Researcher: The target is an acyl dehydratase from Actinomycetes.

Target sequence: MEPLYFEDYQDGQWIETPRRTVTDYEISAFVTLCGFLTPTFTDLEYVSRPEHYSGRIAPGMLTLSLAEGLILAAGVTRGTGLALMELTPAWKAPVYAGDTIYTEINFVSKRLTSKGDRGVVKTNNVVRNTKGDIVATYSSTRMIKSRTFGTSGPEEGGQ

Starting minibinder sequence: SFEEEEKAVAEKIKKKLKKLARLAAKPGVDVKKLIRELKKLLKKVLKAKENFGPKAIWFVFEVITRRIIYKAKNGKRLTKAEAKQALRDIDSQ

Structure prediction before any mutation:
Amino acid sequence: MEPLYFEDYQDGQWIETPRRTVTDYEISAFVTLCGFLTPTFTDLEYVSRPEHYSGRIAPGMLTLSLAEGLILAAGVTRGTGLALMELTPAWKAPVYAGDTIYTEINFVSKRLTSKGDRGVVKTNNVVRNTKGDIVATYSSTRMIKSRTFGTSGPEEGGQ
Amino acid sequence: SFEEEEKAVAEKIKKKLKKLARLAAKPGVDVKKLIRELKKLLKKVLKAKENFGPKAIWFVFEVITRRIIYKAKNGKRLTKAEAKQALRDIDSQ
């Protein structure tokens, strides 16, 4: 899709990202890279006990990172995103290797900065599996270019 | 207690939002009244988030409420599938 500038965001409008499958490889890579080396993420005998989980579980932080990657895949902020400023997540259900997820991006509010060439955009993001269950929610605050970005100099805005 | 107040507020909002979501899917609904009721409910949801913190329950109620307002302002009803998903989301809170 075409990237969105500050002016393009409308309260209550939403966008659905592409889907992706969470794989065992990504879980192992993330756990190793980020040091999540604890039995919940490294020991299938431990994690599969009846009172724990049903198998190879993704760390909640991996699920959140993949959800952000899906926003990038949707192209919403391509060339218009200046900074991710704030995230407030909640995890609602486990995500296992083999699960397929996608993100719903719900536009909440926006506020132009005093510079006028960029603004703060708030979204409420819902991460779902393909069965329709909510697995995670997070609010985000992003600095987004206005279409006027860079008009006072040689720098190119999204126009 | 604080937790009891939060639960009571959540149940009131849940009940009202389910009713409004069902109405939003029906033909012939009074769109102006529906939007007024949803805007009142949204204010209650945002107040609850301010009072009790940015928890998933208020997040989900806010998302659903704003979506229904958006569709109603654009002359659209919730589809059967959309209403079913909204009710499922509300009930899971």

Modeller: The structures and binding effects, however plausible, are computed predictions rather than measurements.

Researcher: What is the net effect of A56P on binding?

Modeller: A predicted net gain. In binder helix 3, proline rests against the target's Lys92, just as alanine does. Its rigid ring may steady the backbone, but the contacts show no clear cause. This mutant becomes the reference.

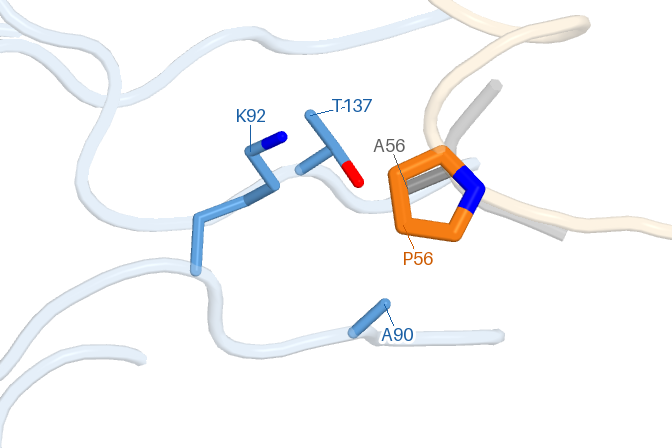
A56P near target Ala90, Lys92 and Thr137, with the old side chain gray, the new one orange and target residues blue. Dashes in these pictures mark polar contacts in a single prediction; the description keeps to bonds found in a majority of the models.

Researcher: Weaker or stronger with V63F?

Modeller: Weaker, by prediction. Both side chains reach from helix 3 to the target's Asn106 and Val126. The ring finds no new partner and may be too bulky here, so valine stays.

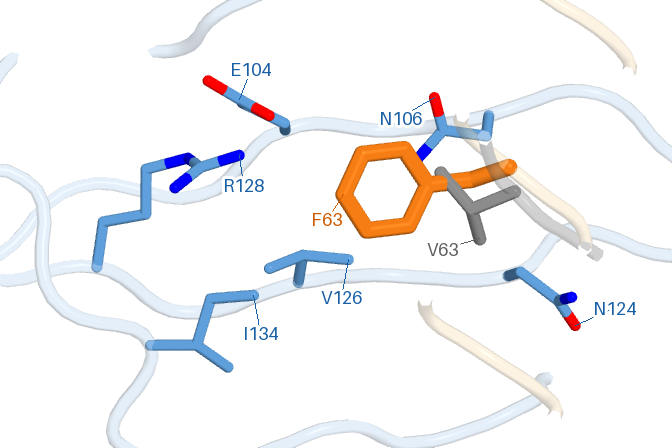
V63F among target Glu104, Asn106, Asn124, Val126, Arg128 and Ile134.

Researcher: Is N51K/E62R affinity-enhancing, affinity-reducing or neutral?

Modeller: Affinity-enhancing, as modelled. Binder position 51, in helix 2, has no stable target contact either way. In helix 3, Glu62 grazes the target's Val108 and Asn124, and Arg62 only the latter. Elsewhere, binder Tyr70 and Glu82 pick up target Gln10 and Trp14, while binder Phe59 and Val60 loosen from target Ser139 and Ile134. None of this clearly explains the gain. Both substitutions join A56P in the reference.

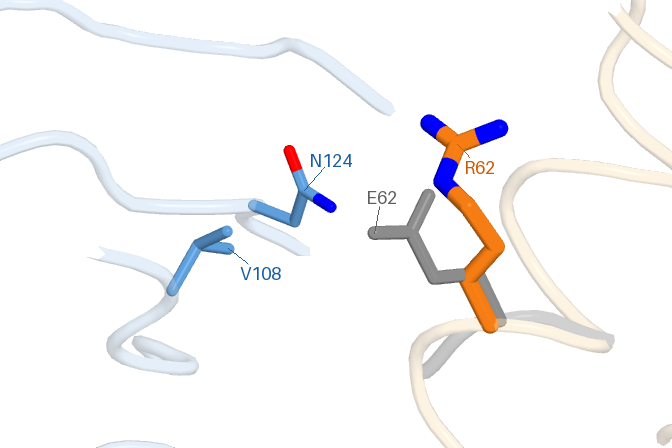
E62R beside target Val108 and Asn124.

Researcher: Can you tell me whether K7E/K16R/Q85K improves or worsens binding?

Modeller: It is predicted to worsen it greatly. Binder positions 7 and 16, in helix 1, have no lasting target contact before or after. In helix 4, Gln85 lies against the target's Arg128 and hydrogen-bonds to its Gly132 backbone. Lysine trades that bond for a salt bridge to target Glu104 and brings positive charge near Arg128. Binder Arg66 also loses its bridge to target Asp11. Q85K is the likeliest cause, though this mutant cannot isolate it.

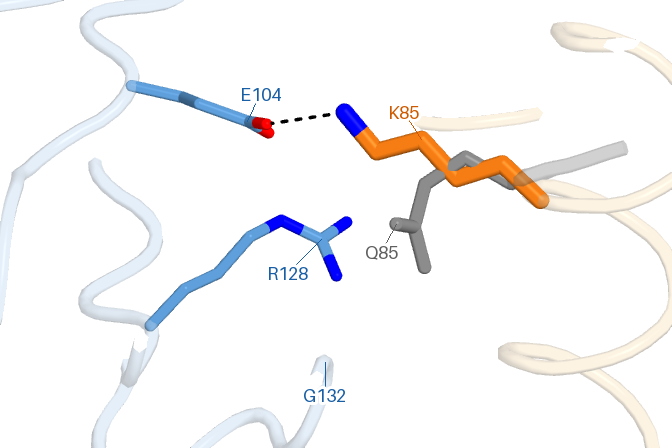
Q85K beside target Glu104, Arg128 and Gly132.

Researcher: Estimate whether R66Y/R67I/Y70R improves, impairs or maintains binding.

Modeller: It likely impairs it severely, and no reliable bound arrangement is predicted. In the reference's helix 3, Arg66 pairs with target Asp11, Arg67 engages target Trp14, Glu104 and Asn106, and Tyr70 covers target Gln10, Gly12 and Gln13. Removing the salt-bridging arginines is plausibly costly, but the blame cannot be divided.

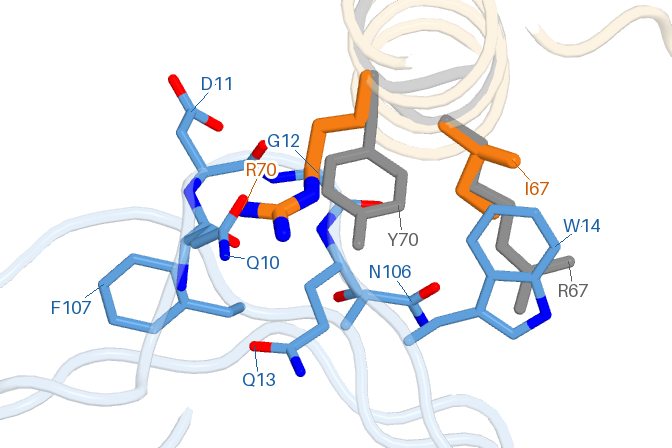
Y70R and R67I overlaid on the reference pose, near target Asp11, Gly12, Gln13, Trp14 and Asn106.

Researcher: Does R67Y alone represent an improvement?

Modeller: No, a large predicted regression. Binder Arg67 leans on the target's Trp14, forms a salt bridge with its Glu104 and hydrogen-bonds to its Asn106. The mutant cannot be placed with confidence, but I infer that a neutral, rigid ring cannot do all those jobs.

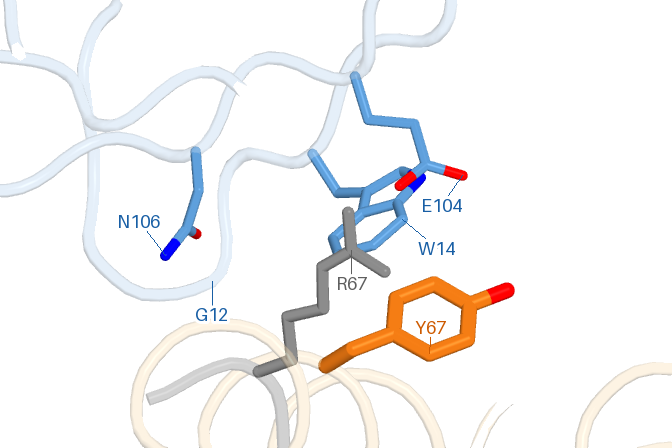
R67Y near target Gly12, Trp14, Glu104 and Asn106.

Researcher: What is the net effect of putting Q85E into the reference?

Modeller: A large net loss in computed binding. Glutamate stays against the target's Arg128 and gains a salt bridge to it, but approaches the negative target Glu104 and loses the bond to target Gly132. Unlike glutamine, it cannot donate a hydrogen bond to a backbone carbonyl, which may matter more than the new bridge.

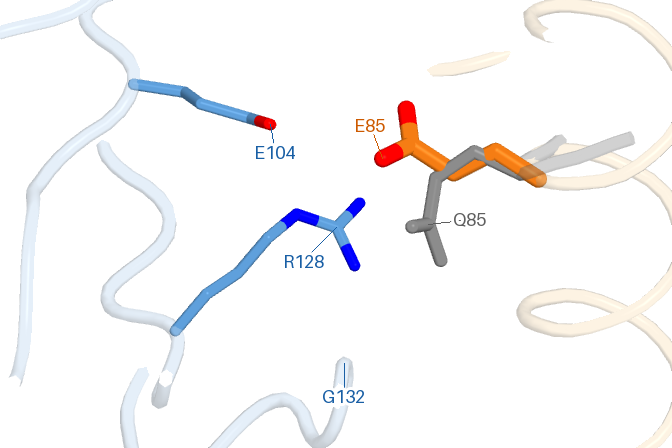
Q85E beside target Glu104, Arg128 and Gly132.

Researcher: Weaker or stronger with V60A/R66N/Q85R?

Modeller: Much weaker in the prediction, with no dependable pose. The binder shortens Val60, which only brushes target Ile134, removes the charge that pairs with target Asp11, and replaces the glutamine beside target Arg128 with another arginine. Any of these could contribute.

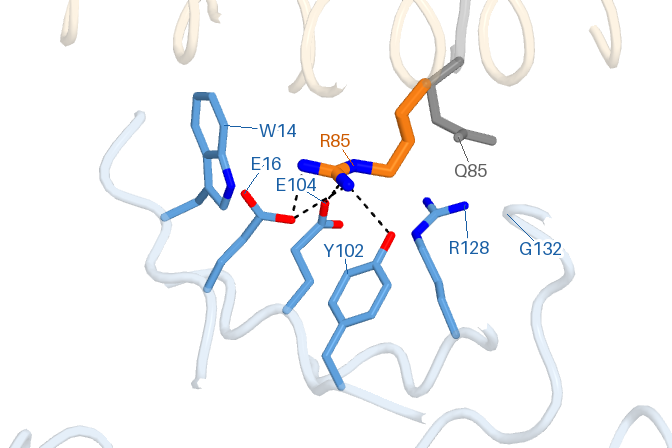
Q85R with target Trp14, Glu16, Tyr102, Glu104, Arg128 and Gly132.

Researcher: How would you classify R66K?

Modeller: Affinity-reducing, as modelled. Lysine keeps the salt bridge to target Asp11 and adds a hydrogen bond to the target's Val108 backbone. Binder Val60 regains target Ile134, while binder Tyr70 and Glu82 lose target Gln10 and Trp14. These mixed changes leave the loss unexplained, but positive charge alone seems insufficient. Arginine stays.

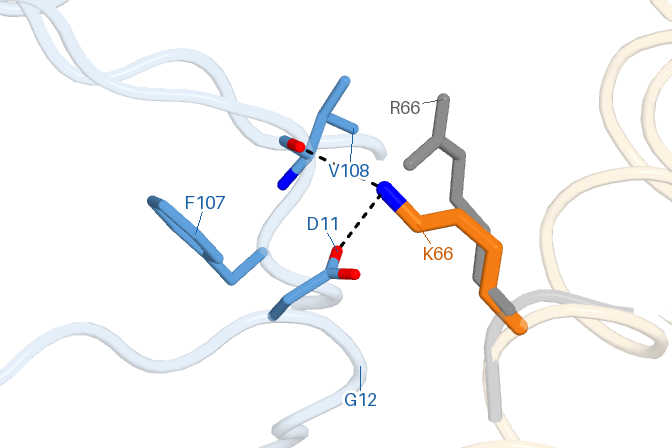
R66K near target Asp11, Gly12, Phe107 and Val108.

Researcher: Does Q85K by itself improve or worsen binding?

Modeller: It worsens predicted binding sharply, without needing the helix 1 substitutions. Lysine again bridges to target Glu104, sits near target Arg128 and gives up the bond to target Gly132. With opposite charges flanking this site, either charge on the binder meets a repelling neighbour, which probably explains why neutral glutamine fares better.

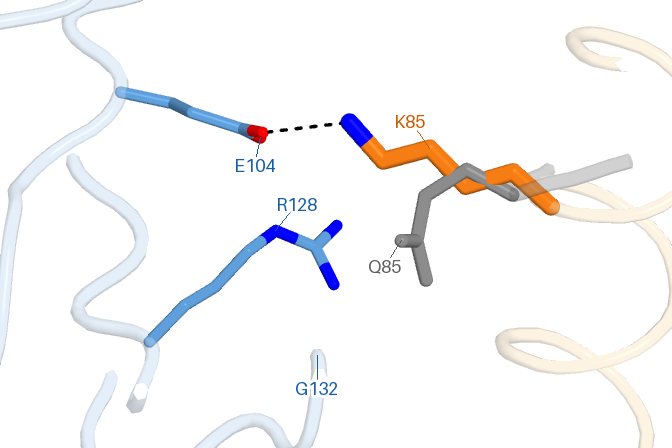
Q85K with target Glu104, Arg128 and Gly132.

Researcher: Would you expect F59Q to improve, impair or maintain binding?

Modeller: I expect it to impair binding greatly. Phe59, in binder helix 3, lies across the target's strands at Asn124, Asn125, Thr137 and Tyr138. With glutamine, the binder's placement is uncertain. Although those residues are polar, their carbon atoms and backbone offer a surface that may be better covered by a hydrophobic side chain.

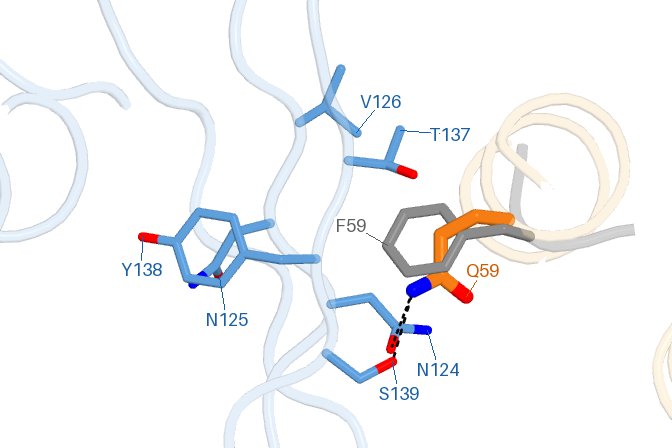
F59Q near target Asn124, Asn125, Val126, Thr137, Tyr138 and Ser139.

Researcher: Is R67M an improvement?

Modeller: No, a major regression in modelled binding, without a trustworthy pose. Methionine is long and flexible like arginine, but cannot reproduce its salt bridge to target Glu104 or donate a hydrogen bond to target Asn106. Together with R67Y, this suggests that the charged tip matters.

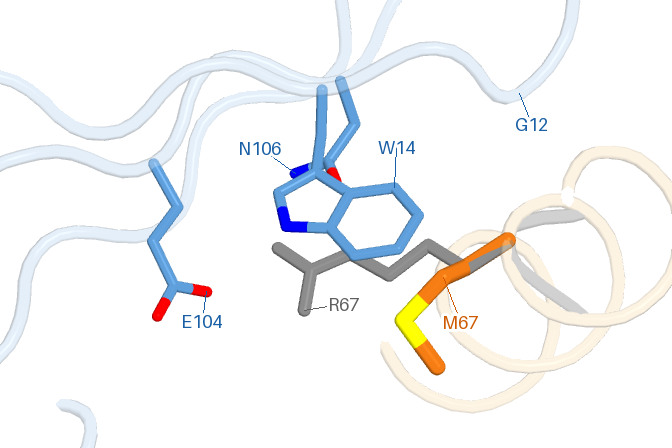
R67M overlaid on the reference pose, near target Gly12, Trp14, Glu104 and Asn106.

Researcher: What is the net effect of P56A/F59L/R62E?

Modeller: A net gain in predicted binding. Binder Ala56 keeps target Lys92 and adds Thr137. Binder Leu59 holds target Asn124, Thr137 and Tyr138, exchanging Asn125 for Ser139. Binder Glu62 hydrogen-bonds to target Asn124, which arginine only skims. Elsewhere, binder Pro54 and Val60 settle against target Thr88 and Ile134, and binder Arg67 is no longer close to the positive target Arg128, although the contacts with target Gln10 and between binder Glu82 and target Trp14 go.

Leucine may let the helix seat better, but no substitution can take sole credit. This becomes the reference, with positions 56 and 62 back to their starting residues.

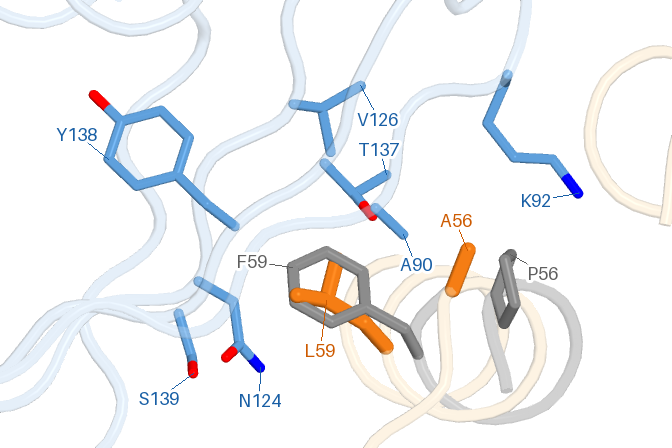
F59L and P56A near target Lys92, Asn124, Thr137, Tyr138 and Ser139.

Researcher: Weaker or stronger with L59P/R66I/R67M?

Modeller: Far weaker, by prediction, and no convincing complex emerges. Proline could distort helix 3 where leucine meets the target's strands, while the other substitutions remove the charges that pair with target Asp11 and Glu104. Their shares cannot be separated.

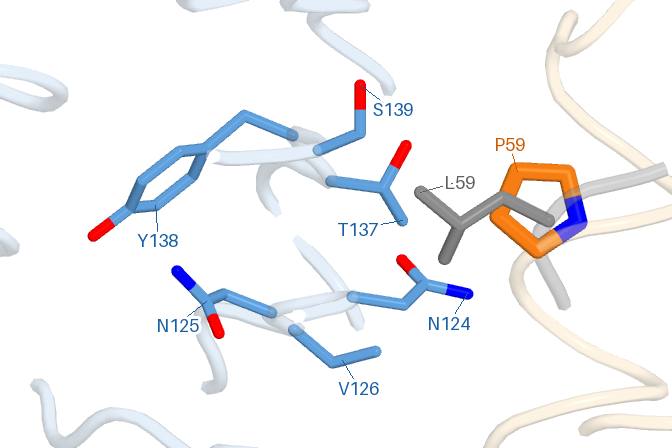
L59P near target Asn124, Asn125, Val126, Thr137, Tyr138 and Ser139.

Researcher: Classify P54Q/Y70Q/D89I for me.

Modeller: Strongly affinity-reducing, as computed. In the reference, the binder's loop residue Pro54 touches target Thr88, its Tyr70 covers target Gly12 and Trp14, and its Asp89, in helix 4, bridges to target Arg128 while touching Ile134. The new contacts are too uncertain to read, but losing both ring packing and a charge pair could explain the result.

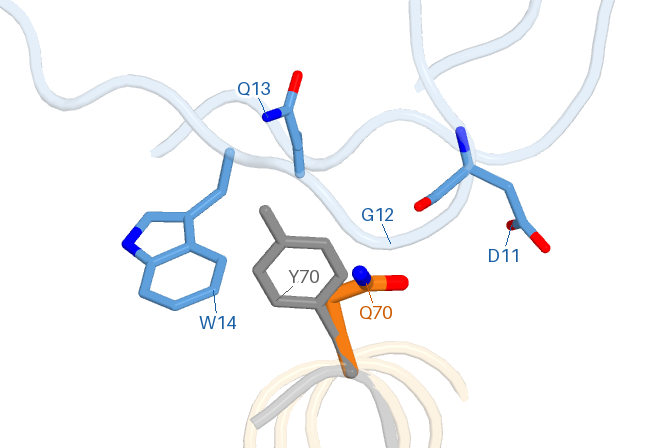
Y70Q overlaid on the reference pose, near target Asp11, Gly12, Gln13 and Trp14.

Researcher: Does P54N/Y70L/D89Y improve or worsen binding?

Modeller: It is predicted to worsen it greatly. Binder Asn54 keeps target Thr88 and adds a hydrogen bond to its backbone, but binder Leu70 retains only target Gly12. Binder Tyr89 touches target Arg128 and Ile134, with a hydrogen bond replacing the salt bridge. Binder Lys71 also loses target Trp14, and binder Gln85 loses target Arg128 and Gly132. The bulky tyrosine may displace that glutamine, though its effect is not isolated.

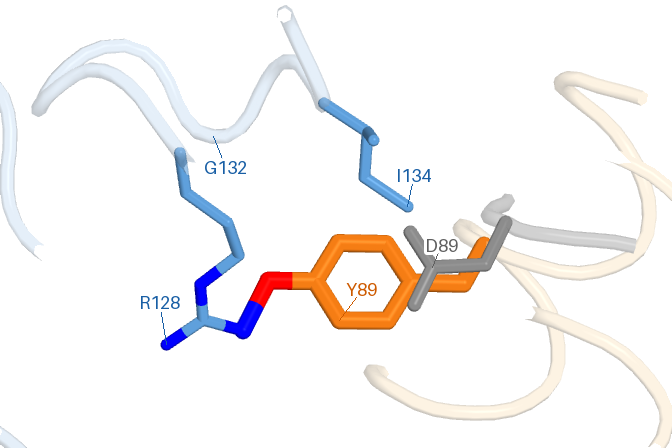
D89Y beside target Arg128, Gly132 and Ile134.

Researcher: Which design is best overall?

Modeller: The reference after P56A/F59L/R62E. It differs from the start only by N51K/F59L, is predicted to bind far better, and has a confidently modelled interface.

Its sequence: SFEEEEKAVAEKIKKKLKKLARLAAKPGVDVKKLIRELKKLLKKVLKAKEKFGPKAIWLVFEVITRRIIYKAKNGKRLTKAEAKQALRDIDSQ

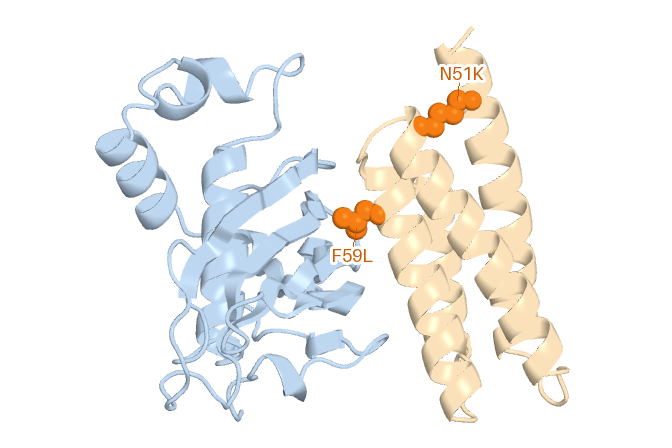
The final complex, with the target pale blue, the binder pale orange and the N51K and F59L side chains as orange spheres.

Researcher: What does this target want from a binder?

Modeller: The predictions favor an interface carried by binder helices 3 and 4. Single substitutions support arginine at 67 for target Trp14, Glu104 and Asn106, arginine at 66 for target Asp11, compact valine at 63, and neutral glutamine at 85 for the target's Gly132 backbone. Position 59 favors a hydrophobic side chain against the strands, leucine in the best design.

With less direct support, they favor binder Tyr70 against target Trp14, binder Asp89 paired with target Arg128, and binder Glu62 bonded to target Asn124. Binder Arg88 bridges to target Asp133 but is never varied. The predictions argue against either charge at 85, uncharged replacements at 67, lysine at 66, an aromatic ring at 63 and a polar amide at 59. A new salt bridge need not help when it costs a backbone hydrogen bond and brings like charges together.